# Fitting a minibinder to a DUF1090 protein

How do you grip a helical surface where greasy side chains sit among charged ones? A binder has to cover the nonpolar patches while leaving each nearby charge either a partner or access to water. That is the problem posed by this site on a DUF1090 domain-containing protein from Pseudoalteromonas.

Target sequence: MINIFSKYKVIPTTAGILFMLSSTSLAASLACSDLTGCEKKFFEIESQLAIAKEHGNKYKVEGLKKALHAAKSNCSEKTLKEDLLEKINDANNDIAEYEEDLLDAKQADESDKVSKYQKKITAEKLKLKNLKDELGKIN

Starting minibinder, 67 residues: MTFNELMAEFARAVPMSPEELAARADELLAEFQRFVDEEDDEETRPAGQYLYRILTSRVARAREALQ

Predicted complex (target, then binder):
């Protein structure tokens, strides 16, 4: 009897990996929700850098140091605010476009398109609310 | 303790109710503060400091919600 096949039949690593990745990734994502935009970007890079150091991955450490330097050079309160304002303006323009499409679909009696554009408007309005909330955290 | 281990501890705290978090707050905050205080690597310490700040804020909100 070949023990190799018996060893591969019991693969707790696959289930364990999926479980660990799911829990850790969700927690990291939820932790970042309390940080502002620049701090969130810095934390994401700094946490990966810390883990790469613990694993002794010198190639990844050097890459993450470059990424952190670039992030700190390019991420400022002014730049972040300007980016958020641009995204808010884009969301408002998209809503206006979907509202025109919705009106057209209603006039053409195209019920599937009416439902489609109503869903797009709802989703974009939620995105807009989240952008405004994020902008408020900068102040 | 490593930062990866600290992150695993933080992940276990995320789903806690306000009651659970408030009950364990002193233990958890002390553990996270100890990591930050003992971490000599200036590139690792900021990641721990962010986690400590987030946890402190969550504890304050949990205590307020229970009043």
């Amino acid at each position: 009897m070949i023990n190799i096949f018996s060893k591969y039949k019991v693969i707790p690593t696959t289930a364990g990996i999926l479980f660990m990745l799911s829990s850790t990734s969700l927690a990291a994502s939820l932790a970042c929700s309390d940080l502002t935009g620049c701090e969130k970007k810095f934390f994401e890079i700094e946490s990966q850098l810390a883990i790469a150091k613990e694993h002794g991955n010198k190639y990844k450490v050097e890459g993450l140091k470059k990424a952190l330097h670039a992030a700190k050079s390019n991420c400022s309160e002014k730049t972040l605010k300007e980016d958020l304002l641009e995204k808010i303006n884009d969301a408002n323009n998209d809503i206006a476009e979907y509202e025109e499409d919705l009106l057209d679909a209603k006039q053409a009696d195209e019920s599937d398109k009416v439902s489609k554009y109503q869903k797009k408007i709802t989703a974009e309005k939620l995105k807009l609310k989240n952008l405004k909330d994020e902008l408020g955290k900068i102040n | 303790m490593t930062f990866n281990e600290l992150m695993a501890e933080f992940a276990r705290a995320v789903p806690m109710s306000p009651e659970e978090l408030a009950a364990r707050a002193d233990e958890l905050l002390a553990e996270f503060q100890r990591f930050v205080d003992e971490e000599d690597d200036e590139e690792t310490r900021p990641a721990g400091q962010y986690l400590y700040r987030i946890l402190t804020s969550r504890v304050a909100r949990a205590r307020e919600a229970l009043q």

All structures here are modelled, and their binding effects are computed rather than measured. Each trial makes one or more replacements in the running best, which at first is the starting design.

## Trial 1: F10Y/A47Y

The predicted effect of F10Y/A47Y is unfavorable for binding. Beforehand, binder Phe10 in helix 1 rests on target Ala31, and binder Ala47 in helix 3 meets target Glu46. The variant cannot be placed reliably. Extra bulk may crowd the interface, but either tyrosine could be responsible.

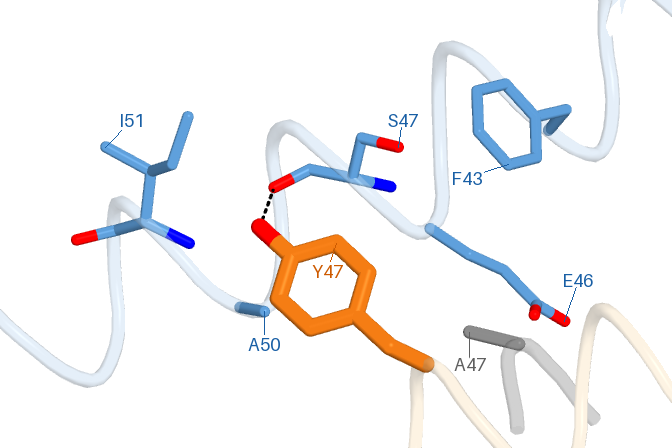
A47Y near target Phe43, Glu46 and Ala50, with the old side chain gray, the new one orange and target residues blue. The close-ups each come from a single predicted structure, whose polar contacts are dashed; the description keeps to bonds found in a majority of the models.

## Trial 2: T2H/E43F

With T2H/E43F, predicted affinity roughly matches the running best. In the binder's opening loop, His2 only grazes target Glu54, where threonine had nestled. In helix 3, phenylalanine gives up glutamate's salt bridges to target Lys53 and Lys65 and lies against Leu49, Lys65 and Leu68. Nonpolar contact may offset the lost charge pairs. Neither replacement is kept.

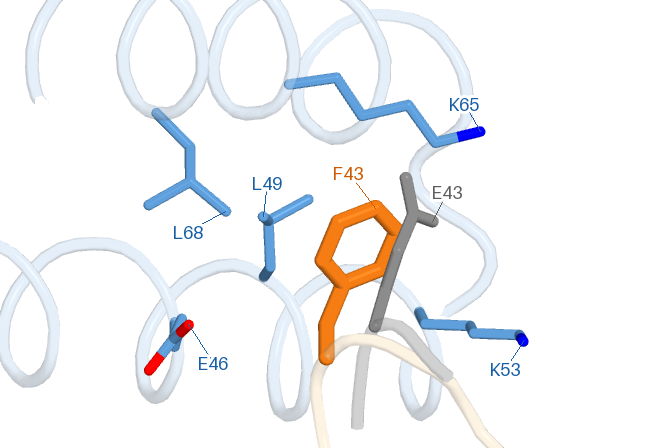
E43F beside target Leu49, Lys53, Lys65 and Leu68.

## Trial 3: Y50D

In a word, the prediction for Y50D is worse. Binder Tyr50 in helix 3 covers target Leu35, Glu39 and Phe43, while the aspartate variant has no dependable bound arrangement. A short acid probably covers less surface and may repel target Glu39.

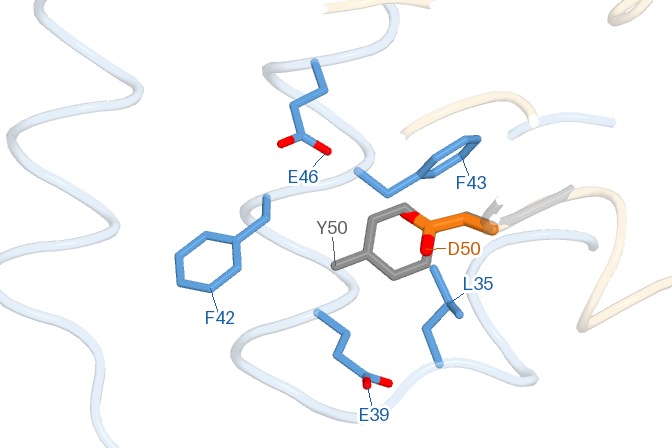
Y50D overlaid on the earlier design's pose, near target Leu35, Glu39 and Phe43.

## Trial 4: P15Q

For P15Q, the computed binding call is greatly improved. Binder Pro15 in helix 1 has no lasting target contact, whereas glutamine reaches target Leu30. Binder Phe10 also gains Leu30, binder Phe3 meets target Ile51, and binder Asn4 hydrogen-bonds to target Thr24. Removing proline's backbone constraint may let the whole helix settle. This variant becomes the running best.

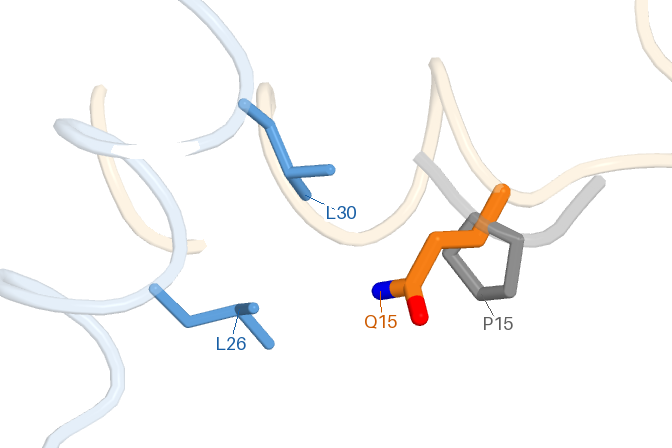
P15Q beside target Leu26 and Leu30.

## Trial 5: F10L/V14A

F10L/V14A has a strongly unfavorable effect on predicted binding. In binder helix 1, Leu10 loses phenylalanine's hold on target Leu30 and Ala31, and Ala14 only skims Leu30, which valine had covered. Binder Gln15 loses Leu30 too. Shrinking both side chains probably leaves this nonpolar patch underfilled.

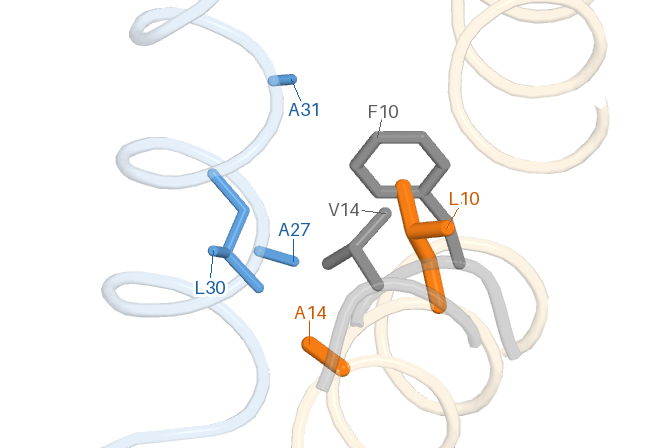
F10L/V14A opposite target Ala27, Leu30 and Ala31.

## Trial 6: A11I

With A11I, modelled affinity falls below the running best. Binder Ala11 in helix 1 touches target Ala27, and isoleucine adds Ser23 and Leu26. However, binder Asn4 loses its hydrogen bond to target Thr24, and binder Met7 leaves target Ala28. The branched side chain may gain its contacts at its neighbors' expense.

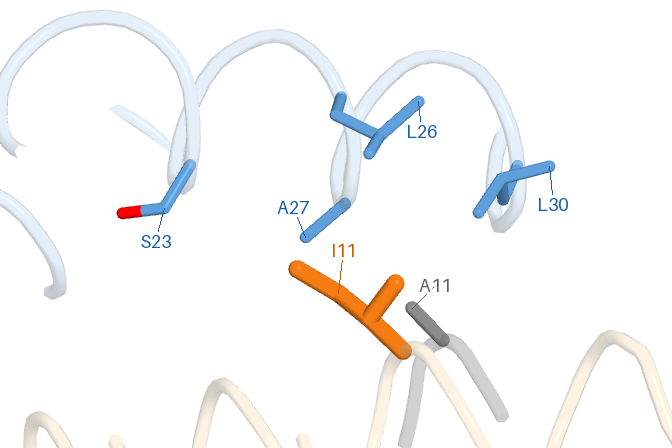
A11I among target Ser23, Leu26, Ala27 and Leu30.

## Trial 7: E43D

If I had to sum up the prediction for E43D, it would be neutral. The binder's shorter acid retains the salt bridges to target Lys53 and Lys65, while its packing moves from Lys65 to Leu49 and Lys53. Preserved charge pairing is consistent with the tie, and the replacement is not kept.

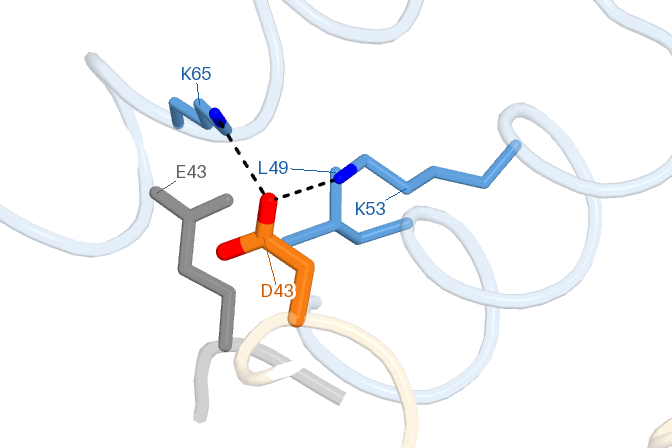
E43D with target Leu49, Lys53 and Lys65.

## Trial 8: V14I/R53Y

The computed call on V14I/R53Y is greatly weakened binding. In the running best, Val14 contacts target Leu30, and Arg53 in helix 3 forms a salt bridge with target Glu39. The variant yields no trustworthy complex. Tyrosine cannot supply that positive charge, though the larger isoleucine may also contribute.

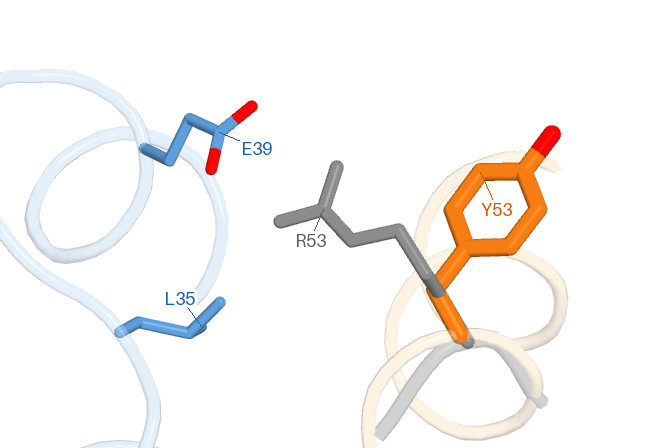
R53Y overlaid on the earlier design's pose, near target Leu35 and Glu39.

## Trial 9: M7Y

M7Y is predicted to be strongly unfavorable for binding. Binder Met7 in helix 1 fits against target Ala27, Ala28 and Phe43. Tyrosine contacts Thr24, Ala27 and Ile51 and hydrogen-bonds to the Ala28 backbone, but misses Phe43. Binder Phe10 and Ala11 also lose contacts, suggesting that a rigid ring fits here less well than flexible methionine.

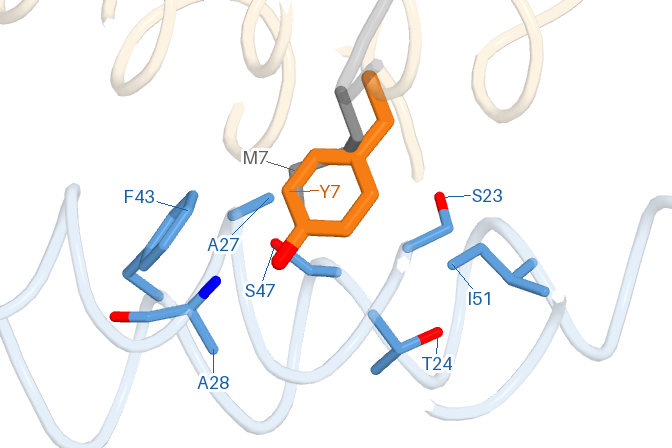
M7Y among target Thr24, Ala27, Ala28, Phe43 and Ile51.

## Trial 10: I54F/R58N

With I54F/R58N, predicted affinity drops sharply. In binder helix 3, Ile54 sits against target Ala31, Asp34 and Leu35, while binder Arg58 forms a salt bridge with Asp34. The variant's placement is uncertain. Added bulk, lost charge or both could be responsible.

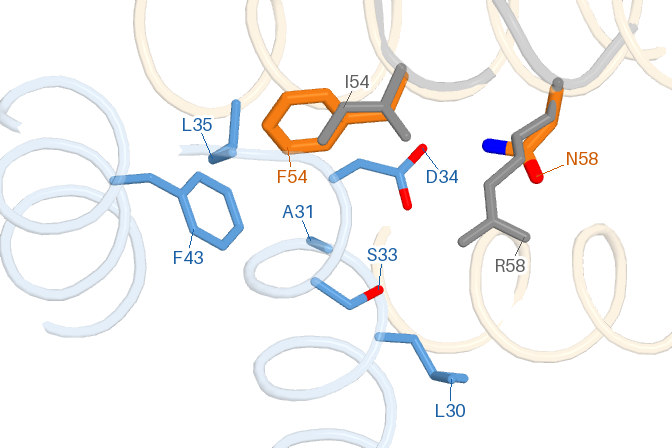
I54F/R58N overlaid on the earlier design's pose, near target Ala31, Asp34 and Leu35.

## Trial 11: R61Q

One word covers the prediction for R61Q: neutral. Binder Arg61 in helix 3 forms a salt bridge with target Asp34, whereas glutamine makes no persistent contact. That bridge may be dispensable because binder Arg58 pairs with the same acid. The running best keeps Arg61.

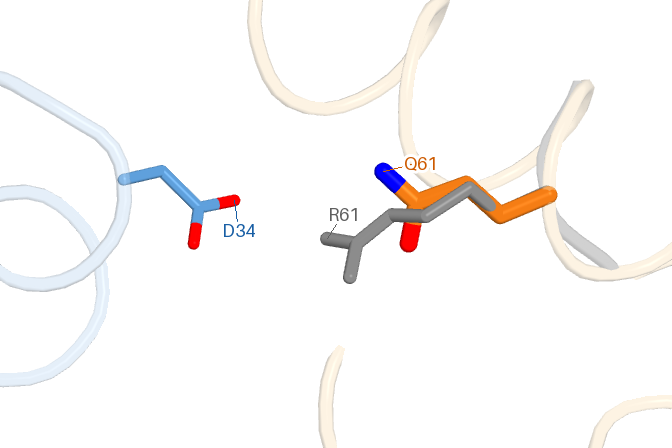
R61Q beside target Asp34.

## Trial 12: R53L

For R53L, the modelled binding call is greatly weakened. Leucine cannot replace binder Arg53's salt bridge to target Glu39, and no convincing bound structure emerges. Both variants lacking this arginine fare badly, and this one isolates the position, suggesting that the charge pair matters.

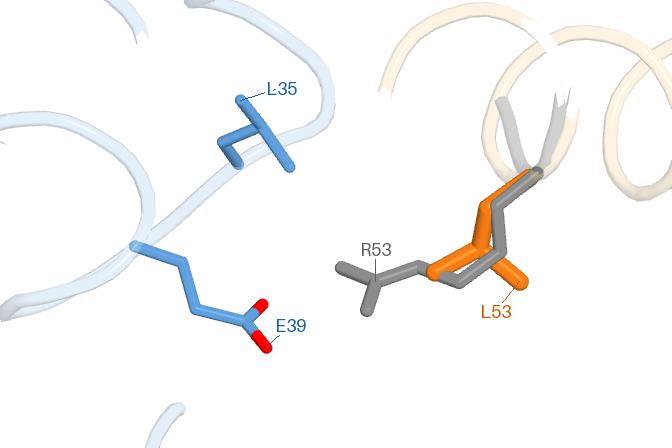
R53L overlaid on the earlier design's pose, near target Leu35 and Glu39.

## Trial 13: N4T/E43A

The expected effect of N4T/E43A is favorable for binding. In binder helix 1, Thr4 keeps the backbone hydrogen bond to target Glu54 and trades asparagine's bond to target Thr24 for another to Glu54. Binder Ala43 gives up the lysine salt bridges and tucks against target Glu46 and Leu49. Either change could explain the gain, and both join P15Q in the running best.

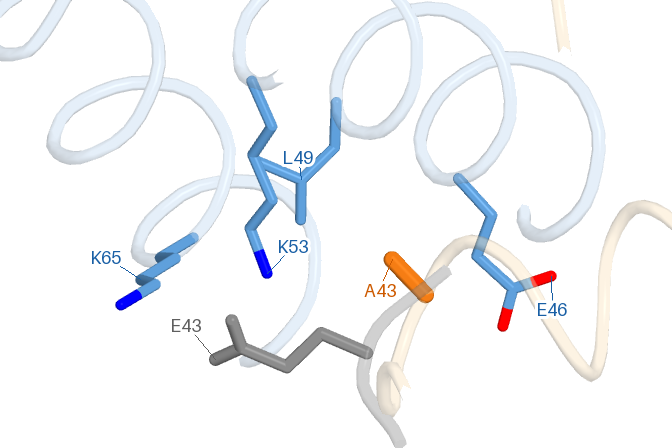
E43A with target Glu46, Leu49, Lys53 and Lys65.

## Trial 14: T2L/D41W

With T2L/D41W, computed affinity falls far below the running best. Both positions lie in binder loops: Thr2 leans on target Glu54, and Asp41 forms a salt bridge with target Lys53. The variant cannot be positioned with confidence. Greasy replacements plausibly make poor partners for these charged residues.

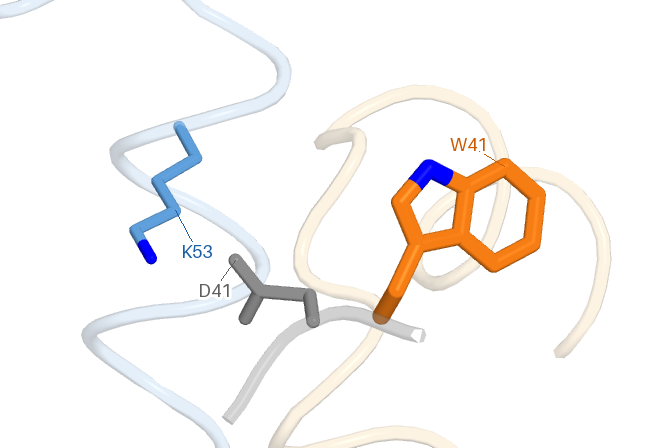
D41W overlaid on the earlier design's pose, beside target Lys53.

## Trial 15: M7Q/D41Q

Summed up briefly, the prediction for M7Q/D41Q is much worse. Binder Gln7 touches target Thr24 and Ala27 but lacks methionine's contacts with Ala28 and Phe43. Binder Gln41 loses the salt bridge to target Lys53. Nonpolar packing and a charge pair disappear together, so their costs cannot be separated.

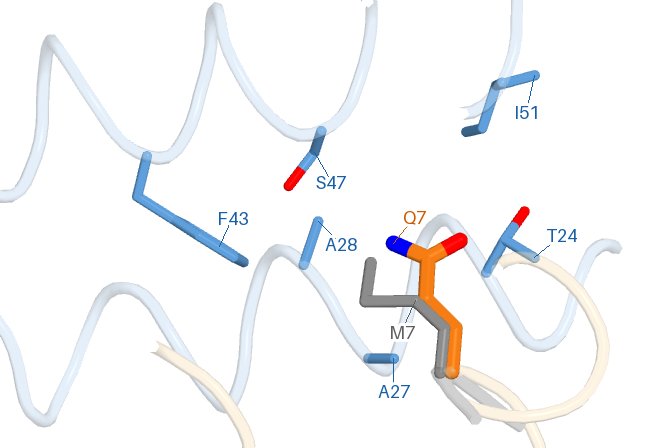
M7Q among target Thr24, Ala27, Ala28 and Phe43.

## Trial 16: I54F

The predicted call for I54F alone is greatly weakened binding. The binder's new ring retains target Ala31 and Leu35 but loses Asp34. Over in helix 1, binder Met7 leaves target Phe43, and binder Phe10 and Gln15 leave target Leu30. Excess bulk on one helix may unseat the other.

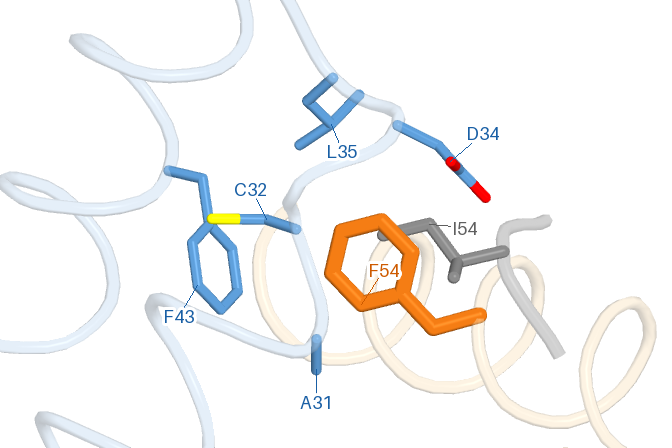
I54F against target Ala31, Asp34, Leu35 and Phe43.

## Trial 17: A11M/A47L

A11M/A47L has a strongly unfavorable effect on modelled binding. Binder Met11 meets target Leu26 and Leu30 instead of Ala27, while binder Leu47 keeps alanine's partners, target Phe43 and Glu46. The binder shifts, and its Asp41 loses the salt bridge to target Lys53. One or both alanines may occupy spaces too tight for larger residues.

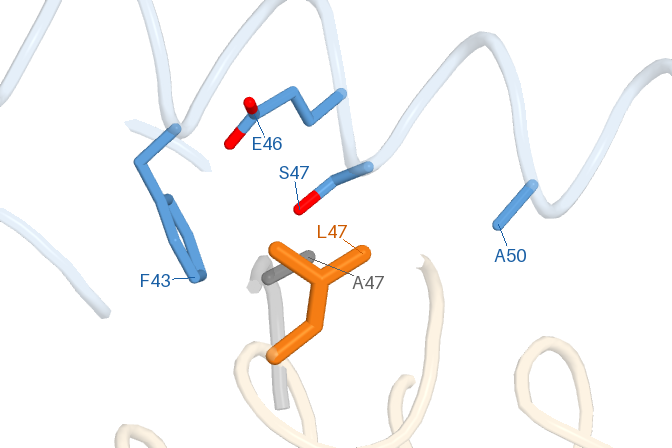
A47L beside target Phe43, Glu46, Ser47 and Ala50.

## Trial 18: A8L/P46S

With A8L/P46S, predicted affinity rises above the running best. In binder helix 1, Leu8 reaches target Ser23, where alanine had no stable contact. In helix 3, binder Ser46 replaces proline's packing against target Glu46 with a hydrogen bond. Longer reach, polar pairing or a more relaxed helix could each help. Both replacements are carried forward.

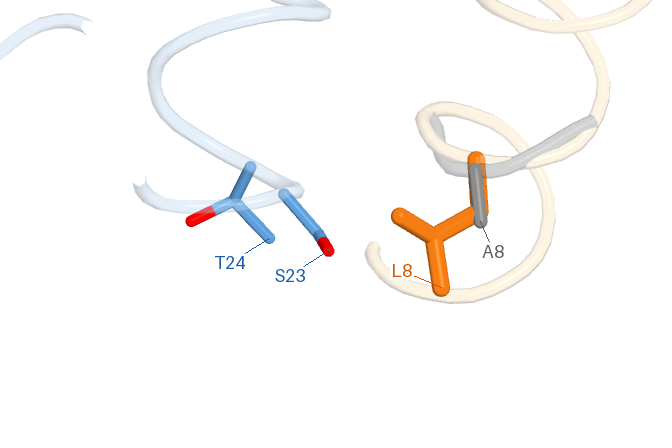
A8L beside target Ser23 and Thr24.

## Trial 19: T4K/Y50K

My word for the predicted effect of T4K/Y50K is neutral. Binder Lys4 retains only the backbone hydrogen bond to target Glu54, but also touches target Thr24. Binder Lys50 preserves tyrosine's contacts with target Glu39 and Phe43 and adds a salt bridge to Glu46. Gains and losses may cancel, and neither replacement is kept.

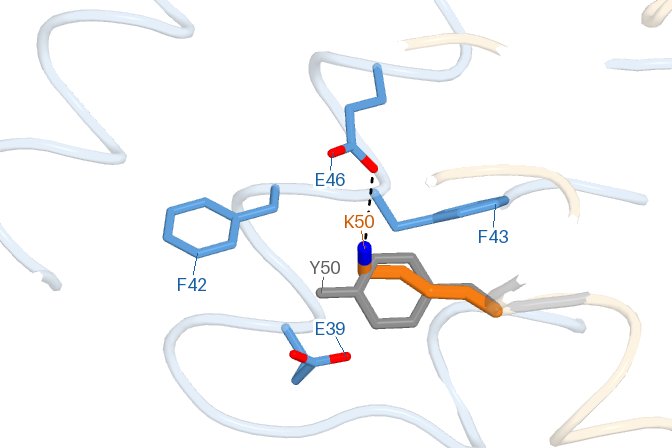
Y50K near target Glu39, Phe43 and Glu46, with the old binder overlaid on the new pose.

## The overall best: N4T/A8L/P15Q/E43A/P46S

The design from trial 18 ranks highest. Its interface is modelled with confidence, and its predicted binding is far better than the starting design's.

Final sequence: MTFTELMLEFARAVQMSPEELAARADELLAEFQRFVDEEDDEATRSAGQYLYRILTSRVARAREALQ

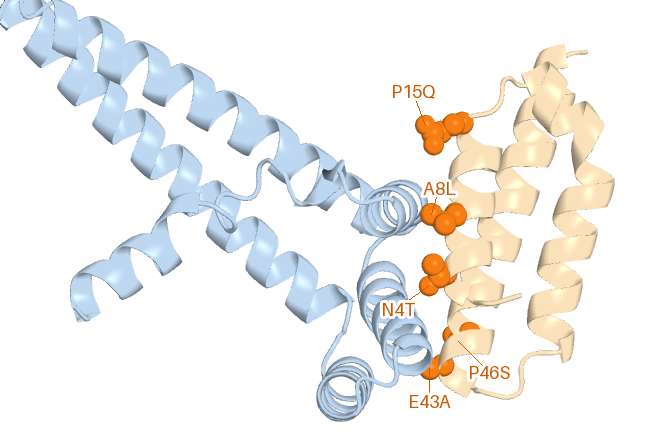
The final complex, with the target pale blue, the binder pale orange and side chains that differ from the start as orange spheres.

## What this target wants from a binder

The predictions favor a closely fitted nonpolar center. Binder Met7, Phe10, Val14, Leu51 and Ile54 cover target Ala27, Ala28, Leu30, Ala31, Leu35 and Phe43. On the binder, flexible methionine suits position 7, branched isoleucine suits 54, and small alanines appear to suit 11 and 47. Glutamine in place of proline at 15 gives the clearest gain.

Around that center, they favor complementary polar groups: binder Arg53 for target Glu39 and, less certainly, binder Asp41 for target Lys53 and binder Arg58 for target Asp34. The binder's Thr4 with Ala43, and Leu8 with Ser46, are supported only as pairs. Its positions 43 and 61 tolerate losing their charge, and position 50 appears to accept tyrosine or lysine.

The predictions argue against aromatic rings at binder positions 7 and 54, added bulk at 11, shrinking 10 and 14 together, aspartate at 50, and removing the positive charge at 53.